Researcher: The target is 3-hydroxyacyl-ACP dehydratase from Gammaproteobacteria: MSQCHTGDSVVLVLRLNPQLSDFKGHFPSYPILPGVTQIDWAVYFSQRILGTPTVFAGMDVIKFQEPIQPNQDVQLSLSWNGEKAKLHFCYTSEDEGNVVTHSSGRISLEVAQSPQACIHRG

The starting nanobody is: QLQLQESGPGLVKPSETLSLTCTVSGGSIDLDTYYWSWIRQPPGKGLEWIGHIGYGGSTDYNPSLENRVTISVDTSKNQFSLKLSSVTAADTAVYYCARAFYDYGLLIIAGYRGQGTLVTVSS

Predicted structure:
């Protein structure tokens, strides 16, 4: 079954490369994916794949529960609520038959309504 | 509409070779832009990337499997294939073919994935 992103949601499979600079300095003997990177990827791929608005306007209900480590495949679930202008994200994997929830949250995204706002960010 | 469909035997004996074919319809296999990929999900476990074939026919494989994996493409049939040799019960899984792309330093599968086919390794 193909996962079409004809509308408001998609599930991405991400292969994490241990050479990603995001693991650098987070932590030599226990590398983990930084929380800010997880949020950045959720916003970036929502824009690229779901065509969501591009202006970050806030976030809430953010939870980081289990570290994401290099050399694991992780699923990123993205769901856009256009009426409320909220992106829901959830990073998961499976371990020994159990679904592991790594992180989840809700991000407010706004349409770039004004050329003035774009210019000021220059 | 691009669609991918896995085909091949559902039962493979230990030590033999697992062989699957992905038939692509609604579009052509484009090796210039996309990475034509195999992933699997063992029962009760997470998705595991097996490998892909991409630009110039180059292949890249999961290091844990690379000595047993061959991925190939037949553009005349619009198909690409997986061979996994010397299988054991640990290779029992649902196998998916998928179209992937690199972005932001990641290999990403976004929506163009087959329904999956269960392959059981058993005597």
């Amino acid at each position: 079954m193909s996962q079409c992103h004809t509308g408001d949601s998609v599930v991405l499979v991400l292969r994490l490369n241990p050479q990603l600079s995001d693991f650098k300095g987070h932590f030599p003997s226990y590398p983990i994916l930084p929380g800010v990177t997880q949020i950045d990827w959720a916003v970036y791929f929502s824009q690229r794949i779901l065509g969501t608005p591009t202006v970050f306007a806030g976030m809430d209900v953010i939870k980081f529960q289990e570290p994401i480590q290099p050399n694991q495949d992780v699923q990123l679930s993205l769901s856009w609520n256009g009426e409320k202008a909220k992106l829901h994200f959830c990073y998961t994997s499976e371990d020994e038959g159990n679904v592991v929830t790594h992180s989840s949250g809700r991000i407010s995204l706004e349409v770039a309504q004004s050329p003035q706002a774009c210019i000021h960010r220059g | 509409q691009l669609q991918l469909q896995e085909s091949g035997p559902g039962l493979v004996k230990p030590s033999e070779t697992l062989s699957l074919t992905c038939t692509v319809s609604g579009g052509s296999i484009d090796l210039d832009t996309y990475y034509w990929s195999w992933i699997r999900q063992p029962p009760g476990k997470g998705l595991e990337w097996i490998g892909h074939i991409g630009y110039g026919g180059s292949t890249d494989y999961n290091p844990s499997l690379e000595n047993r994996v061959t991925i190939s493409v037949d553009t005349s049939k619009n198909q690409f294939s997986l061979k996994l040799s010397s299988v054991t019960a640990a290779d029992t899984a649902v196998y998916y073919c998928a179209r992937a792309f690199y972005d932001y330093g990641l290999l990403i599968i976004a929506g163009y994935r087959g329904q999956g086919t269960l392959v059981t390794v058993s005597s």

Modeller: All structures and binding effects here are computed estimates, and none has been tested by experiment.

Researcher: The first round is Y104R in the binder's CDR3 loop, numbering sequentially along each chain. The tyrosine hydrogen-bonds to target D40 and rests against D40, W41 and Y44. How does arginine fare?

Modeller: It is predicted to be advantageous and is carried forward. Arginine keeps only the packing against target Y44, so the contacts alone do not explain the gain. Its positive charge may suit the nearby acidic D40.

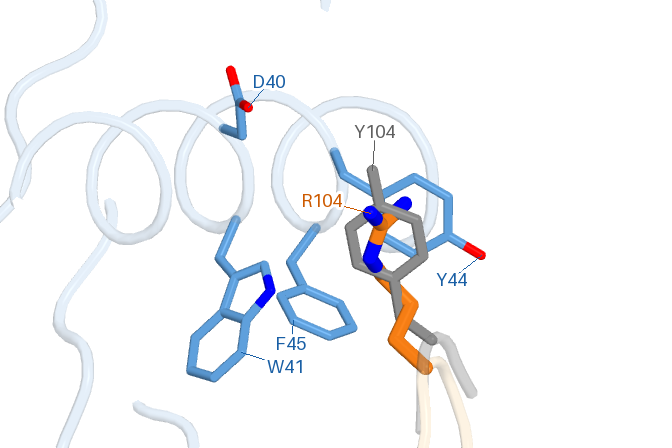
Y104R beside target D40, W41, Y44 and F45, with the old side chain gray, the new one orange and target residues blue. Dashes in these pictures mark polar contacts in a single prediction; the text goes by what most predictions agree on, which may be fewer bonds.

Researcher: Binder G111, also in CDR3, only grazes target V11. What does G111Y do?

Modeller: It ranks far lower than the best design so far, so glycine stays. No reliable binding arrangement emerges. The loop in its present form may not accommodate the change, but there are no contacts to confirm that.

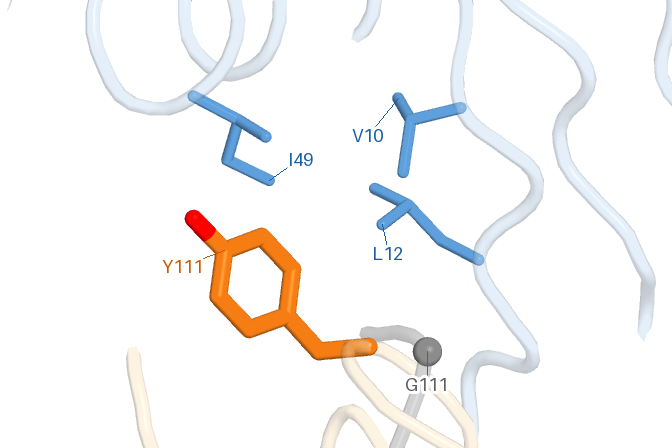
G111Y with target V10, L12 and I49.

Researcher: What about F101G? This CDR3 phenylalanine lies against target R48.

Modeller: The mutation is predicted to be severely damaging and is dropped. The binder can no longer be placed with confidence. Glycine removes the ring and frees the backbone, which could cost both packing and loop shape.

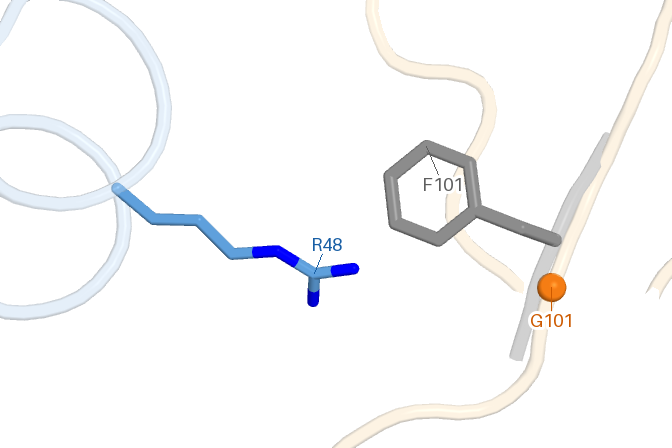
F101G next to target R48.

Researcher: L107I/A110V/G111I changes three CDR3 residues. Binder L107 touches target R15 and shares a backbone hydrogen bond with it. A110 brushes target V11, L12 and I49, and G111 skims V11. What is the result?

Modeller: The combination ranks higher and becomes the best design so far. I107 keeps the backbone bond, V110 settles against target L12 and I49, and I111 adds a backbone bond to V11. Binder F101 and Y112 gain contact with target I49 and V10, respectively. Framework bonds to target E94 and G97 disappear, as does binder D103's packing against R48.

All three new side chains branch at the beta carbon, which favors an extended backbone and may help CDR3 pair with the target's strand. No single mutation can be given the credit.

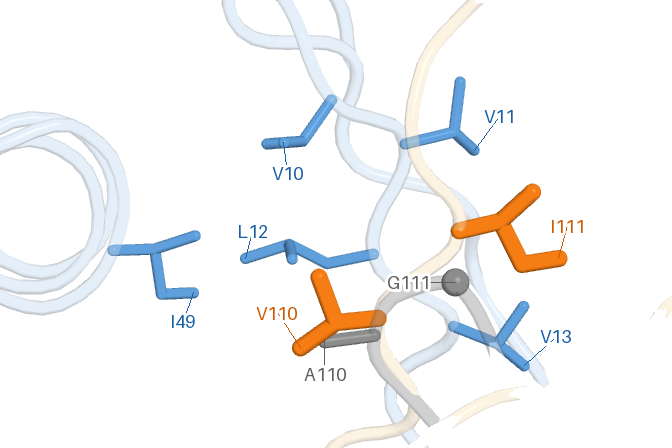
A110V/G111I alongside target V10, V11, L12, V13 and I49.

Researcher: R104E reverses the charge of the binder residue leaning on target Y44. How does it compare?

Modeller: It ranks lower, and arginine stays. Glutamate still touches Y44, while binder L106 reaches target L16 and binder R113 forms a backbone bond to target S9. Repulsion from target D40 plausibly outweighs those additions.

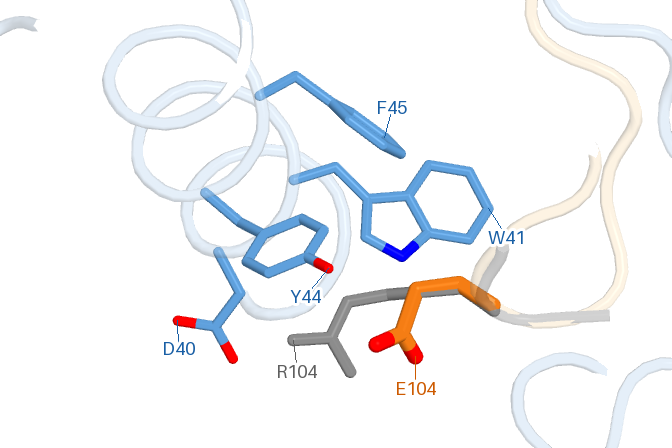
R104E near target D40, W41, Y44 and F45.

Researcher: Binder F101 now contacts target F45, R48 and I49. What does F101G do in this setting?

Modeller: It ranks far lower here too and is discarded. Glycine makes no lasting contact with the target. Binder R104 picks up target F45 and R113 bonds to target S9, but these apparently cannot replace a ring covering three helix residues.

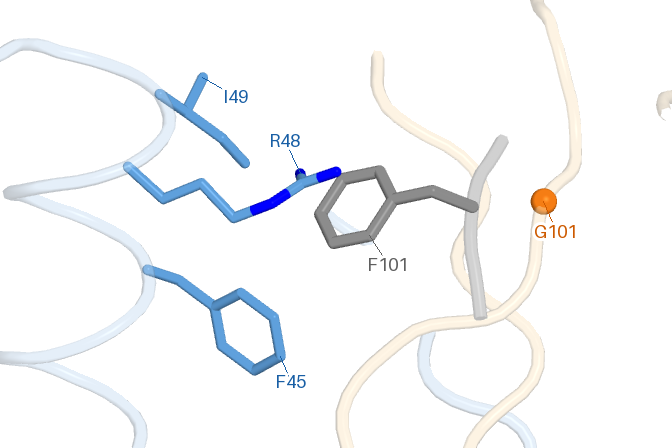
F101G with target F45, R48 and I49.

Researcher: In CDR3, L106 sits among target L14, L20 and W41. What happens with L106R?

Modeller: The change is predicted to be damaging, so leucine remains. Arginine lies against target L16, L20, W41 and F45. Binder R113 gains the bond to S9, while D103 loses target F45. Placing a charge in such a hydrophobic patch probably costs more than the packing returns.

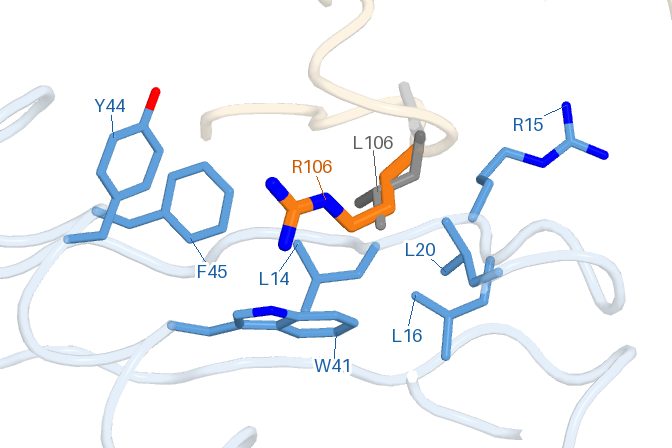
L106R among target L14, L16, L20, W41 and F45.

Researcher: Next is F101L/R104Y/I111L. Binder F101 covers target F45, R48 and I49, R104 meets Y44, and I111 pairs with the backbone of V11. Where does this rank?

Modeller: It ranks lower, and none of the three is kept. L101 scarcely reaches target R48 and I49. Y104 contacts W41, Y44 and F45, and L111 adds packing to its bond with V11. Binder L106 trades target L14 for L16, and D103 loses F45. Poorer coverage at 101 may contribute, but this round cannot separate the mutations.

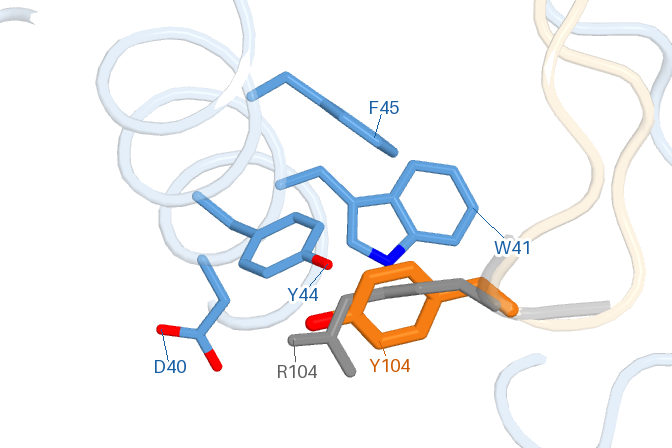
R104Y, from the triple mutation, with target D40, W41, Y44 and F45.

Researcher: And R104Y alone, replacing the arginine that touches target Y44?

Modeller: That also ranks lower and is set aside. Tyrosine meets target W41, Y44 and F45, binder R113 bonds to S9, and binder D103 again loses F45. Broader aromatic contact seems to be worth less here than a positive charge near target D40.

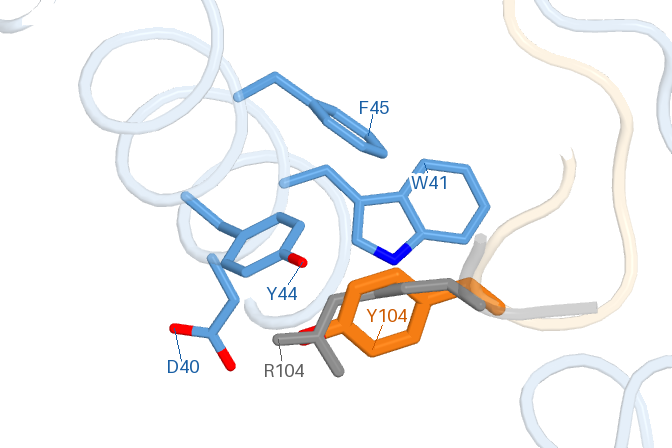
R104Y alone beside target D40, W41, Y44 and F45.

Researcher: R104S puts a small polar residue at that same contact with target Y44. What is predicted?

Modeller: Serine is predicted to be damaging, leaving arginine in place. It only brushes target L20, W41 and Y44, and binder L106 shifts from target L14 to L16. It probably lacks both the reach and the charge for this site.

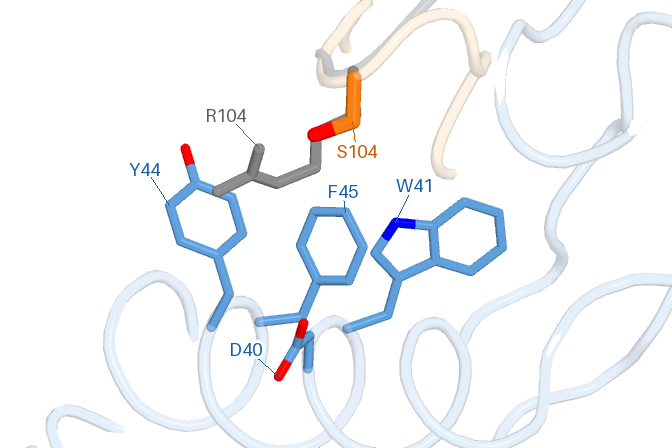
R104S with target D40, W41, Y44 and F45.

Researcher: Binder V110 nestles against target L12 and I49. How does V110L fare?

Modeller: It ranks far lower, so valine is retained. Leucine touches the same two residues, but binder F101 loses target I49, while framework K45 meets target G97. These shifts hardly explain so large a drop. The longer side chain may crowd F101 or support the strand shape less well.

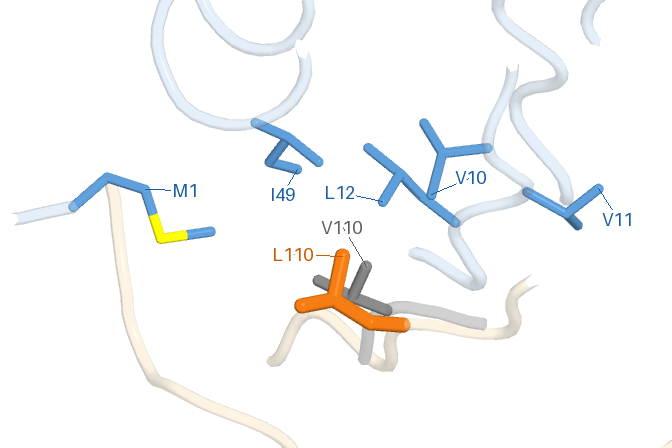
V110L near target V10, V11, L12 and I49.

Researcher: I108L alters the CDR3 residue resting on target L12, L14 and F45. What follows?

Modeller: The design ranks lower, and isoleucine stays. Leucine holds L14 and F45 but loses L12, although binder L106 gains target F45 and R113 bonds to S9. Since the two side chains are isomers, shape is the likely difference.

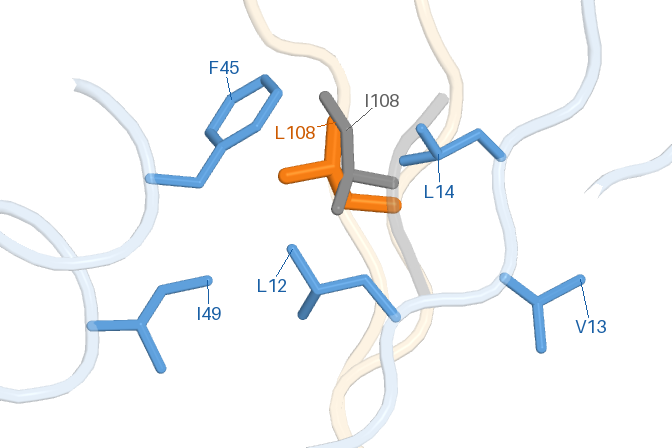
I108L with target L12, V13, L14, F45 and I49.

Researcher: What about I108T, at the same contacts with target L12, L14 and F45?

Modeller: Threonine is predicted to be damaging and is not adopted. All three contacts persist, though binder D103 loses F45. Threonine is beta-branched but smaller and polar, suggesting that this site needs hydrophobic bulk as well as shape.

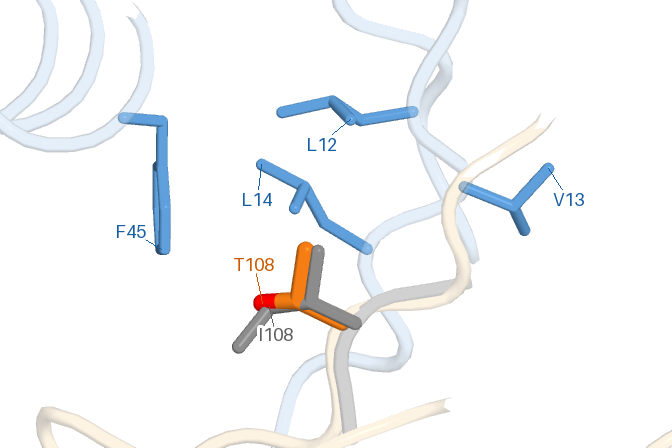
I108T against target L12, V13, L14 and F45.

Researcher: Binder I107 has a backbone hydrogen bond with target R15. What does I107W do?

Modeller: It ranks higher, giving a new best design so far. Tryptophan keeps that bond and adds no clear contact of its own. Binder L106 exchanges target L20 for L16 and F45, and R113 bonds to the backbone of target S9. The benefit may be indirect, but similar shifts appear in lower-ranked designs, so its cause is unclear.

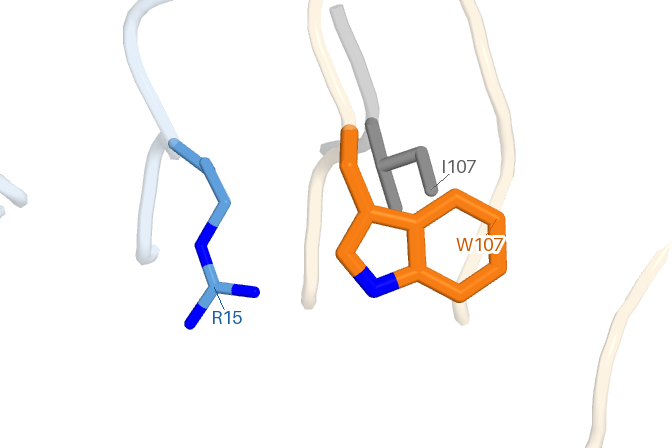
I107W beside target R15.

Researcher: In this design, binder F101 leans on target R48. How does F101P compare?

Modeller: Proline is predicted to be severely damaging, so phenylalanine stays. There is no dependable model of the complex. With both flexible glycine and rigid proline ranking far lower, loss of the aromatic ring is a plausible common cause.

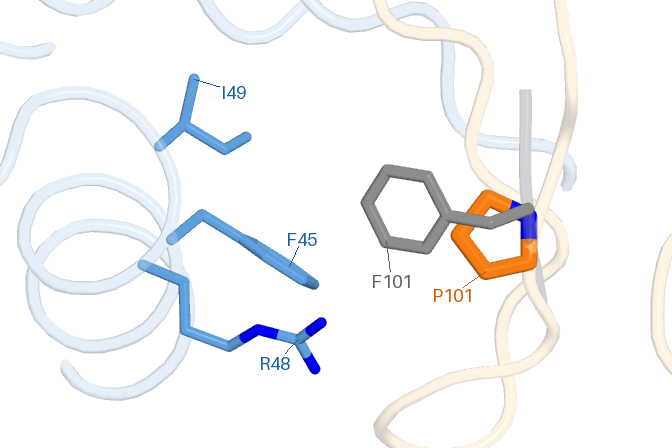
F101P with target F45, R48 and I49.

Researcher: Binder I111 pairs with target V11 through the backbone. What comes of I111Y?

Modeller: It is predicted to be advantageous and is kept. Tyrosine preserves the bond, lies across target V11 and V13, and hydrogen-bonds to Q75. Binder Q1, R104 and L106 also gain contact with target L50, F45 and L20, respectively.

A ring with a polar tip seems well suited to two valines beside a glutamine. Tyrosine here ranks far lower in the second round, so its value probably depends on the intervening mutations at 107 and 110.

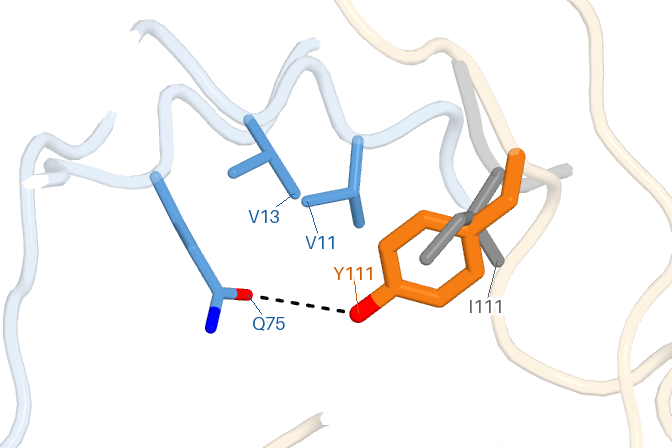
I111Y with target V11, V13 and Q75.

Researcher: Consider D103T/I109L/Y111V, all in CDR3. Binder D103 touches target Y44, F45 and R48, with a hydrogen bond to Y44 and a salt bridge to R48. I109 pairs with the backbone of target V13, and Y111 engages V11, V13 and Q75. What is the outcome?

Modeller: The set ranks far lower and is rejected. T103 retains only target F45. L109 keeps its backbone bond and adds packing against V13, while V111 keeps just its backbone bond. Binder Q41, L47 and V110 gain contacts, but Q1, R104 and R113 lose some. The missing polar bonds at 103 and the missing ring at 111 are both plausible causes, though neither is isolated.

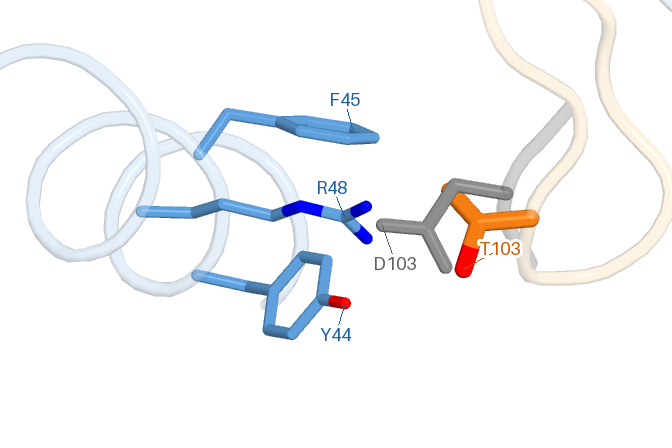
D103T, from the triple mutation, with target Y44, F45 and R48.

Researcher: Which design is best overall?

Modeller: The one carrying Y104R/L107W/A110V/G111Y, which ranks far higher than the start and has a confidently predicted interface: QLQLQESGPGLVKPSETLSLTCTVSGGSIDLDTYYWSWIRQPPGKGLEWIGHIGYGGSTDYNPSLENRVTISVDTSKNQFSLKLSSVTAADTAVYYCARAFYDRGLWIIVYYRGQGTLVTVSS

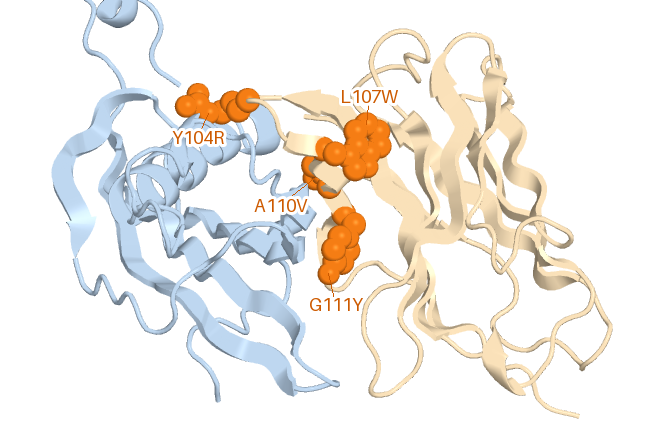
The final complex, with the target pale blue, the binder pale orange and side chains that differ from the start as orange spheres.

Researcher: What does this target want from a binder?

Modeller: The predictions favor an extended CDR3 running along the target's strand. Binder residues 107, 109, 111 and framework 113 form backbone bonds to target R15, V13, V11 and S9, respectively. Tryptophan is preferred at 107, and tyrosine at 111 is favored with W107 and V110 present.

Between these, hydrophobic side chains fill the space where the target's strand meets its helix. Leucine suits 106, by target W41 and F45. Isoleucine suits 108, by L12 and L14, and valine suits 110, by L12 and I49.

Along the helix, the predictions favor binder F101 against target R48 and I49, and R104, which forms a salt bridge with target D40 in the final model. Binder D103 appears worth keeping for its bonds to target Y44 and R48, although it is never changed alone.

The changes to avoid are removing the ring at 101, replacing arginine at 104 with an acidic or neutral residue, and adding charge at 106 or polarity at 108. Even a conservative switch to leucine at 108 or 110 is predicted to be damaging, so side-chain shape appears to matter alongside hydrophobicity.